The starting design is a nanobody of 120 residues, modelled against a toxin.

Toxin sequence: MKFRFDVTKNSKLIEERGISFEQIIDAIEHGNVLATEIHHNIARYPNQYVFHIEIKNEVYSVPFVIEENGKTFFLKTIFPSRKARKKFLEKQNPGFDFSKPGLE

Starting nanobody: QLQLVESGGGLVQAGGSMRLSCAASGTINYYHFGWHRQAPGKQRELVARIAGSLTNYDDSVKGRFTISRDNTKNTVYLQMNSLKVEDTAVYYCAAEDTILSPITGGYAYWGQGTQVTVSS

Folding the sequences together gives this model.
Amino acid sequence: MKFRFDVTKNSKLIEERGISFEQIIDAIEHGNVLATEIHHNIARYPNQYVFHIEIKNEVYSVPFVIEENGKTFFLKTIFPSRKARKKFLEKQNPGFDFSKPGLE
Amino acid sequence: QLQLVESGGGLVQAGGSMRLSCAASGTINYYHFGWHRQAPGKQRELVARIAGSLTNYDDSVKGRFTISRDNTKNTVYLQMNSLKVEDTAVYYCAAEDTILSPITGGYAYWGQGTQVTVSS
């Protein structure tokens, strides 16, 4: 599994938001992905997905695409998400439906 | 592909405790895990889930069961305390891919199950 990103974008994220793609990759590799979702605007962004990552009690949303080899993930940007934080971190048993079985 | 093997089940008296283990064949870092159970004649139900730092529990086990993981041992645990006869079931460990879950949809890898029997 390989991650890629734009170095210039990474420098801007560090400067402007205090967060880097390296921090996101480290969190993913340590199992700190709260959820992965399909991008809500499929028509404009087909084949785009979003990681929701916890770092230091904050939740970051990270849009990405899966490259043609199926094993390389290109990270597009990082933004903090209060909506994702509420959905995945702040509520005990929030949004998770225990009445649905897994794949059977 | 990821293989899961449960252990630690058996017979226990009501009020007792038991710890189940789920050994994975590889790194667990890219997976979310759930413990499921199936009592005779009933549908399989998810009772505990771990996703990153987030844990979730069914109301029937909340406060009594604890899911945890040890990434260095590639193992997931279910600590079951204050066991009730109603907890009698086959317990299954299952994994879903954290990165590919929107494509694969839910738990794709399952263990064989371990029997837990709670006697009164």

Residues are numbered sequentially along each chain, without an antibody scheme. The nanobody uses all three of its binding loops. CDR1 sits by the toxin's Ile28, Glu29 and Val33, while CDR2 reaches its Glu54, Phe88, Phe96 and Phe98. CDR3 lies along the toxin strand from Thr36 to Ile38 and covers a hydrophobic patch of Met1, Phe51 and Phe73.

All structures and outcomes here are computed predictions, and none comes from an experiment. Each variant makes one or two swaps in the best nanobody so far, the incumbent, and is compared with it.

## Variant 1

What does Tyr107Thr do in CDR3, where the tyrosine shares a backbone hydrogen bond with the toxin's Leu103?

The rank hardly moves, and the start remains the incumbent. Threonine rests against Leu103 and the pose shifts, gaining contact with the toxin's Gly31 and Leu34 but losing it at Phe96. These changes may cancel out.

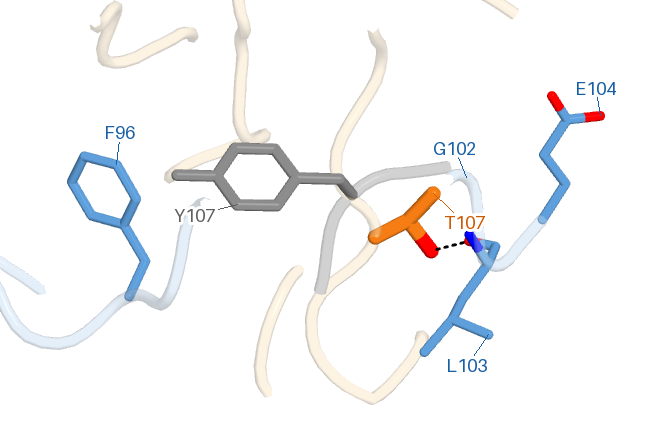
Tyr107Thr near the toxin's Phe96 and Leu103, with the old side chain gray, the new one orange and toxin residues blue. Each close-up shows one of several predicted models, with close polar atoms joined by dashes; the description keeps to bonds found in a majority of the models.

## Variant 2

The nanobody's Pro102 lies against toxin residues Thr36, Glu37, Ile38 and Tyr49, and its Ile103 also meets Tyr49. How do Pro102Lys and Ile103Tyr fare together?

They rank lower and are dropped. No reliable pose emerges, but losing proline's rigidity while adding bulk may spoil the loop's fit.

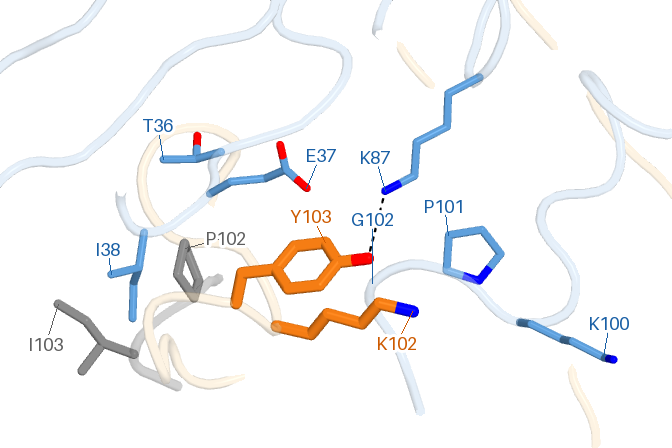
Pro102Lys and Ile103Tyr with the toxin's Thr36, Glu37 and Ile38.

## Variant 3

What follows from Ile99Ser, at the residue covering the toxin's Met1, Phe51 and Phe73?

By the model, binding becomes less likely, so isoleucine stays. The pose is uncertain, though a small polar serine would probably leave this greasy patch poorly covered.

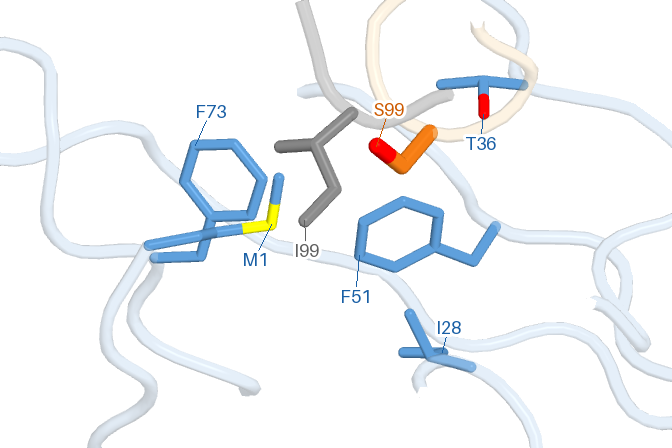
Ile99Ser with the toxin's Met1, Phe51 and Phe73.

## Variant 4

What if Ile99Leu, over that same patch, is paired with Leu54Val, where leucine touches the toxin's Phe88?

The pair ranks higher and becomes the incumbent. Leu99 keeps the same hydrophobic partners, while Val54 meets the toxin's Leu89 instead of Phe88. Either may fit more snugly, but their effects cannot be separated.

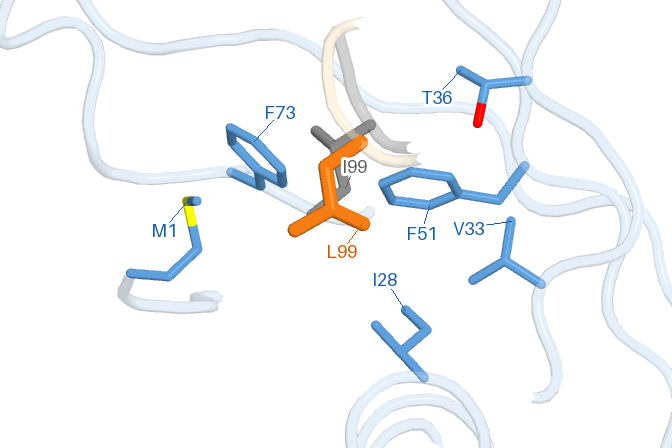
Ile99Leu among the toxin's Met1, Ile28, Phe51 and Phe73.

## Variant 5

In CDR1, Asn29 leans on the toxin's Glu29 and hydrogen-bonds to its backbone. What does Asn29Thr change?

This variant ranks higher, and the swap is kept. Threonine preserves both interactions and also touches the toxin's His30 and Gly31, while the nanobody's Arg69 gains a hydrogen bond to the Gly31 backbone. A compact, branched side chain with a hydroxyl seems to suit this helix end.

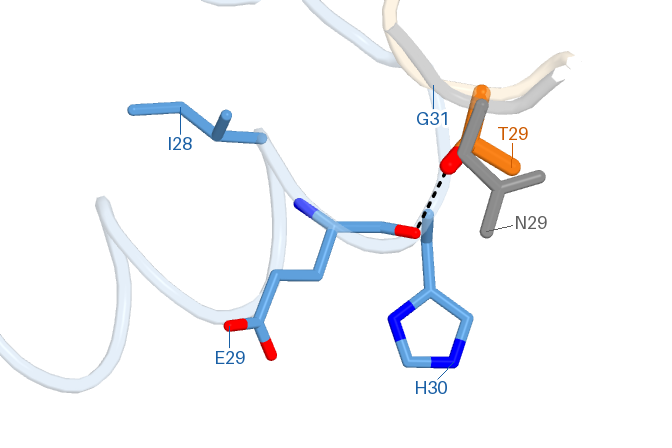
Asn29Thr beside the toxin's Glu29, His30 and Gly31.

## Variant 6

The nanobody's Val54 touches the toxin's Leu89, while its own Gly105 has no lasting partner. Where do Val54Tyr and Gly105Gln rank?

They rank far lower and are discarded, with no dependable pose. Tyrosine may crowd the toxin helix, or CDR3 may need glycine's flexibility.

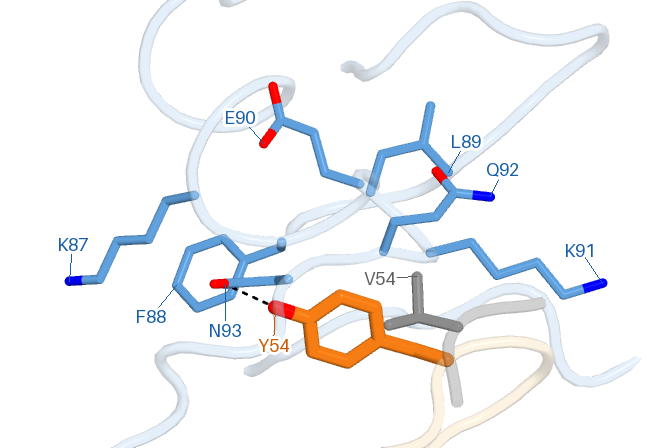
Val54Tyr near the toxin's Phe88, Leu89 and Gln92.

## Variant 7

The nanobody's His32 hydrogen-bonds to the backbone of toxin Val33 and touches Leu34, while Pro102 in CDR3 covers the strand around toxin Ile38. What comes of His32Asn with Pro102Ala?

The model finds binding less likely, so the incumbent stands. Asn32 bonds to the backbone of both Val33 and Leu34, but Ala102 misses Ile38, and the nanobody's Thr29 loses the toxin's Glu29 and Gly31. These losses apparently outweigh the gains, which include new CDR2 contacts.

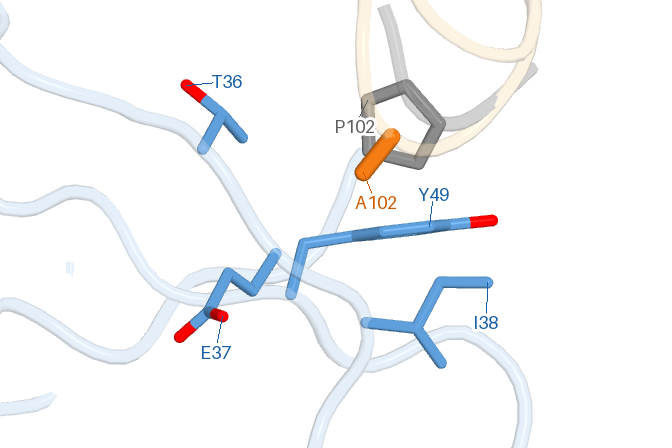
Pro102Ala with the toxin's Thr36, Glu37, Ile38 and Tyr49.

## Variant 8

Does Tyr57Arg matter, at a CDR2 residue that grazes the toxin's Phe98?

The rank is about the same, and tyrosine stays. Arginine also only brushes Phe98, suggesting a tolerant edge position. A new hydrogen bond from the nanobody's Asn56 to the toxin's Gln92 backbone brings no evident benefit.

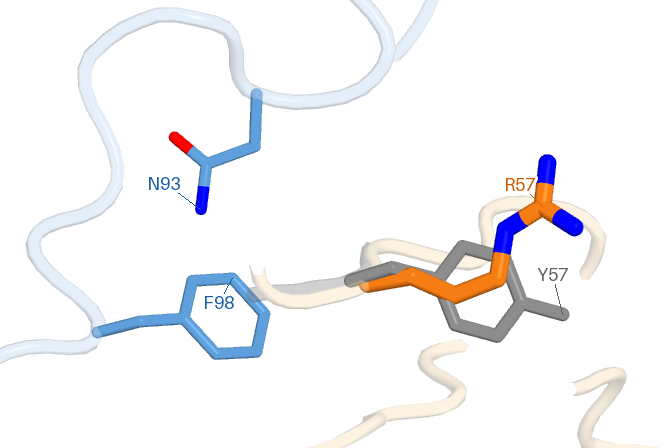
Tyr57Arg near the toxin's Asn93 and Phe98.

## Variant 9

The nanobody's Asn56 rests on toxin Phe96 and Phe98, and its Ile103 on toxin Tyr49. What happens with Asn56His and Ile103Gly?

Predicted binding becomes far less likely, and neither swap is kept. The nanobody cannot be placed with confidence. Glycine removes a hydrophobic side chain and may loosen CDR3, though the larger histidine could also be responsible.

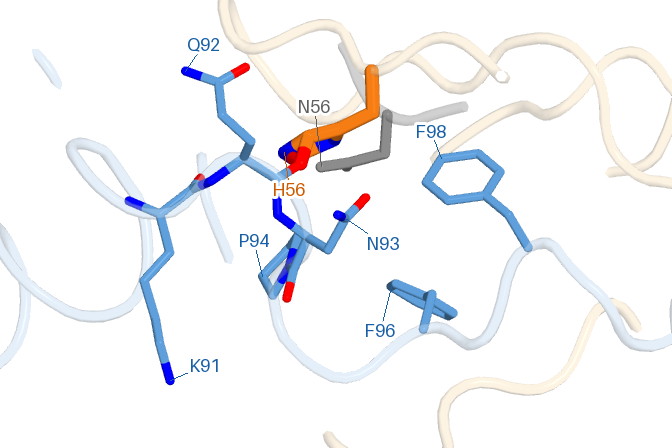
Asn56His with the toxin's Pro94, Phe96 and Phe98.

## Variant 10

In CDR2, Gly52 skims the toxin's Gly31 and Val33, and Thr55 makes no consistent contact. How do Gly52Thr and Thr55Asp compare?

They rank lower than the incumbent, which stays. Thr52 hydrogen-bonds to the backbone of Gly31 and Val33, and Asp55 finds no partner. Meanwhile the nanobody's Thr29 lets go of the toxin's Glu29 and Gly31, so the new bonds may come at CDR1's expense.

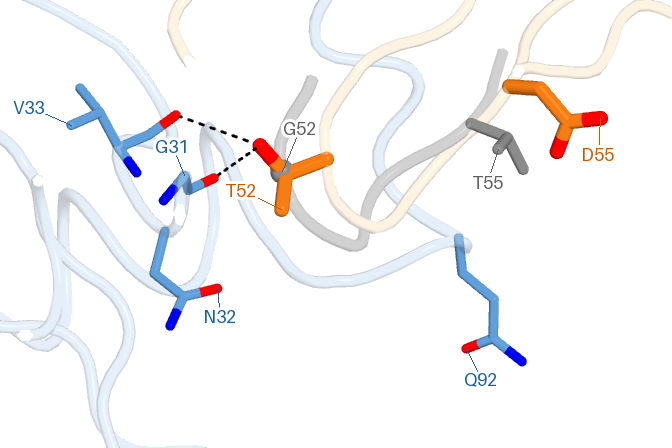
Gly52Thr and Thr55Asp with the toxin's Gly31, Val33 and Gln92.

## Variant 11

What about Gly52Pro at that same glycine, together with Ser101Arg, where serine lightly touches the toxin's Thr36?

This variant ranks far lower and is set aside. There is no trustworthy pose to explain why. Proline could distort CDR2, or arginine could crowd the toxin strand.

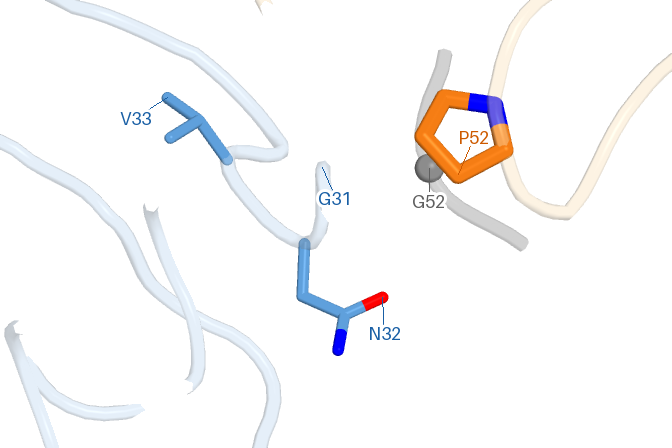
Gly52Pro beside the toxin's Gly31, Asn32 and Val33.

## Variant 12

The nanobody's Arg49 lies against toxin Phe96, and its Leu99 against toxin Met1, Phe51 and Phe73. What do Arg49Phe and Leu99Asp do?

They make binding far less likely by the model, and both are rejected. The pose is unresolved. Burying aspartate's charge in a hydrophobic patch should be costly, in line with the serine result, but Phe49 may contribute.

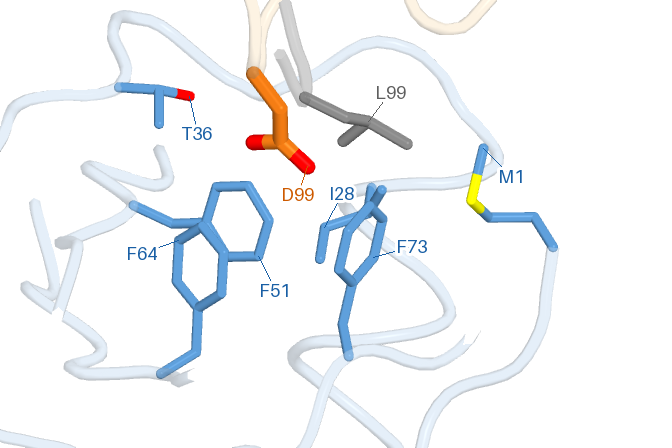
Leu99Asp, laid onto the earlier design's pose, with the toxin's Met1, Phe51 and Phe73.

## Variant 13

The nanobody's Asp58 meets toxin Phe98, while its Thr98 touches toxin Val33 and makes a backbone hydrogen bond to Thr36. How do Asp58Phe and Thr98Ala fare?

Together they rank far higher, giving a new incumbent. Both positions keep their partners. The nanobody's Asn56 now reaches toxin Pro94, and its Leu99 adds contact with toxin Ile28 and a backbone hydrogen bond to Thr36. A nonpolar residue probably suits the toxin's Phe98 better than a charged one, and alanine may let CDR3 settle closer, but neither swap is tested alone.

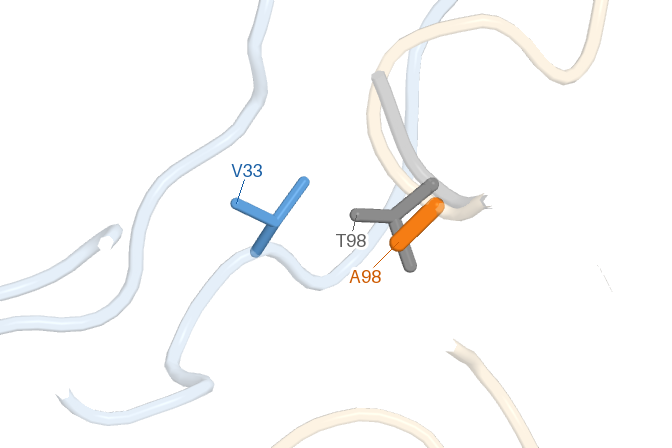
Thr98Ala beside the toxin's Val33.

## Variant 14

What is the effect of Thr29Arg, where threonine hydrogen-bonds to the toxin's Glu29 backbone and touches Glu29, His30 and Gly31?

The variant ranks lower, so threonine remains. Arginine still touches Glu29 and His30, but loses the hydrogen bond and Gly31. A short hydrogen-bonding group seems more useful here than a charge opposite to the glutamate's.

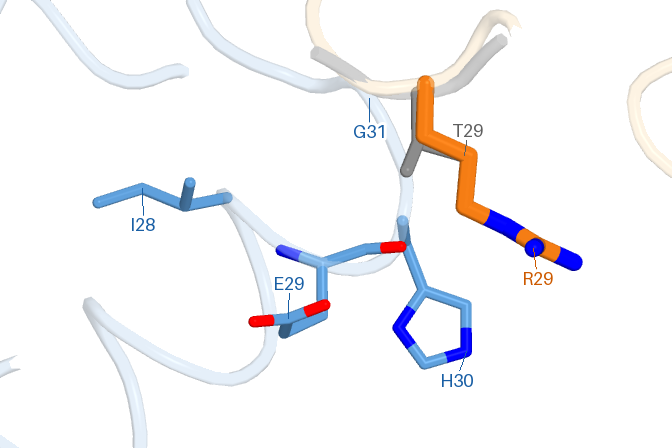
Thr29Arg with the toxin's Glu29, His30 and Gly31.

## Variant 15

The nanobody's Gly52 now brushes the toxin from Gly31 to Leu34. Where does Gly52Ala land?

It ranks about level and is not adopted. Alanine nestles against the toxin's Asn32 and Leu34, while contacts with its Pro94 and Leu103 are lost elsewhere. There appears to be room for a methyl group, with no net gain.

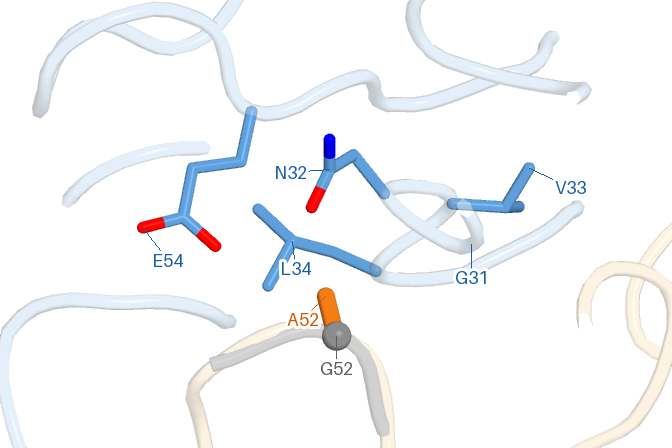
Gly52Ala near the toxin's Asn32, Leu34 and Glu54.

## Variant 16

What does Phe58Val do to a position that sits against the toxin's Phe98?

Binding is about as likely by the model, and phenylalanine stays. Valine keeps that contact, although the nanobody loses others at the toxin's Pro94, Gly102 and Leu103. This suggests that a nonpolar side chain suffices, with or without a ring.

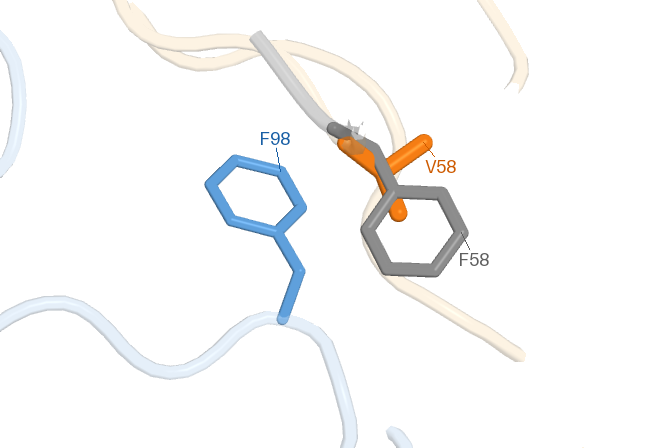
Phe58Val beside the toxin's Phe98.

## Variant 17

The nanobody's Gly52 skirts toxin Gly31 to Leu34, and its Tyr107 grazes toxin Phe96 and Leu103. What results from Gly52Trp with Tyr107Phe?

The pair ranks far lower and is dropped. Trp52 touches the toxin's Gly31, Asn32 and Leu34 and hydrogen-bonds to its Glu54, while Phe107 stays peripheral. As in the variant with Thr52, the nanobody's Thr29 loses the toxin's Glu29 and Gly31. Bulk at position 52 may therefore displace CDR1, though both variants carry a second swap.

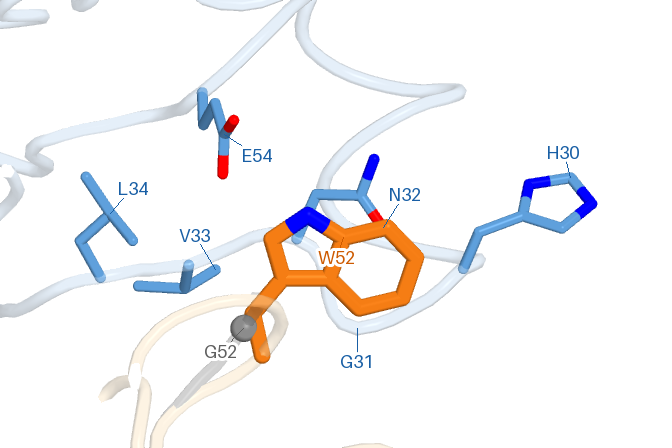
Gly52Trp with the toxin's Gly31, Asn32, Leu34 and Glu54.

## What the toxin wants from a binder

The best design is variant 13, which carries Asn29Thr, Leu54Val, Asp58Phe, Thr98Ala and Ile99Leu. It ranks far higher than the start, and its interface is predicted with confidence.

Its sequence: QLQLVESGGGLVQAGGSMRLSCAASGTITYYHFGWHRQAPGKQRELVARIAGSVTNYFDSVKGRFTISRDNTKNTVYLQMNSLKVEDTAVYYCAAEDALLSPITGGYAYWGQGTQVTVSS

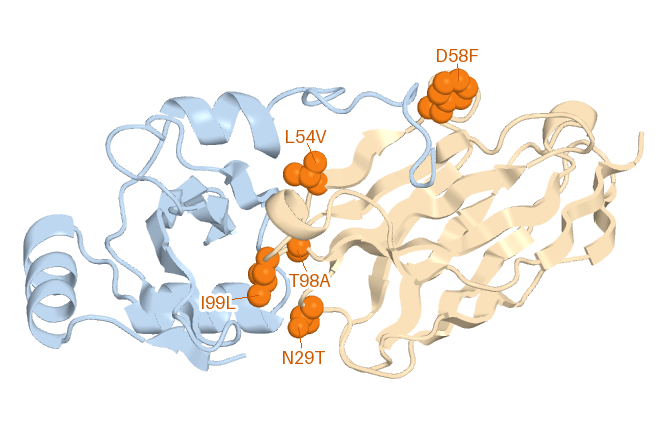
The whole final complex, with the toxin pale blue, the nanobody pale orange and side chains that differ from the start as orange spheres.

In CDR3, the predictions favor a hydrophobic leucine at 99 over the toxin's Met1, Ile28, Phe51 and Phe73, with backbone hydrogen bonds from Ala98 and Leu99 to the toxin's Thr36. They also favor keeping Pro102 and Ile103 against the toxin's Tyr49. In CDR1, they prefer a compact hydrogen-bond donor, threonine, at 29. In CDR2, they favor a nonpolar residue at 58 facing the toxin's Phe98, valine at 54, and glycine or alanine at 52. The evidence for positions 54, 98, 102 and 103, and for replacing Asp58, comes only from paired swaps.

The predictions discourage polar or charged side chains at nanobody position 99, a long arginine at 29, and probably anything larger than alanine at 52. Extra contacts alone are a poor guide: variants that gain them while losing Thr29's hydrogen bond to the toxin's Glu29 consistently rank lower.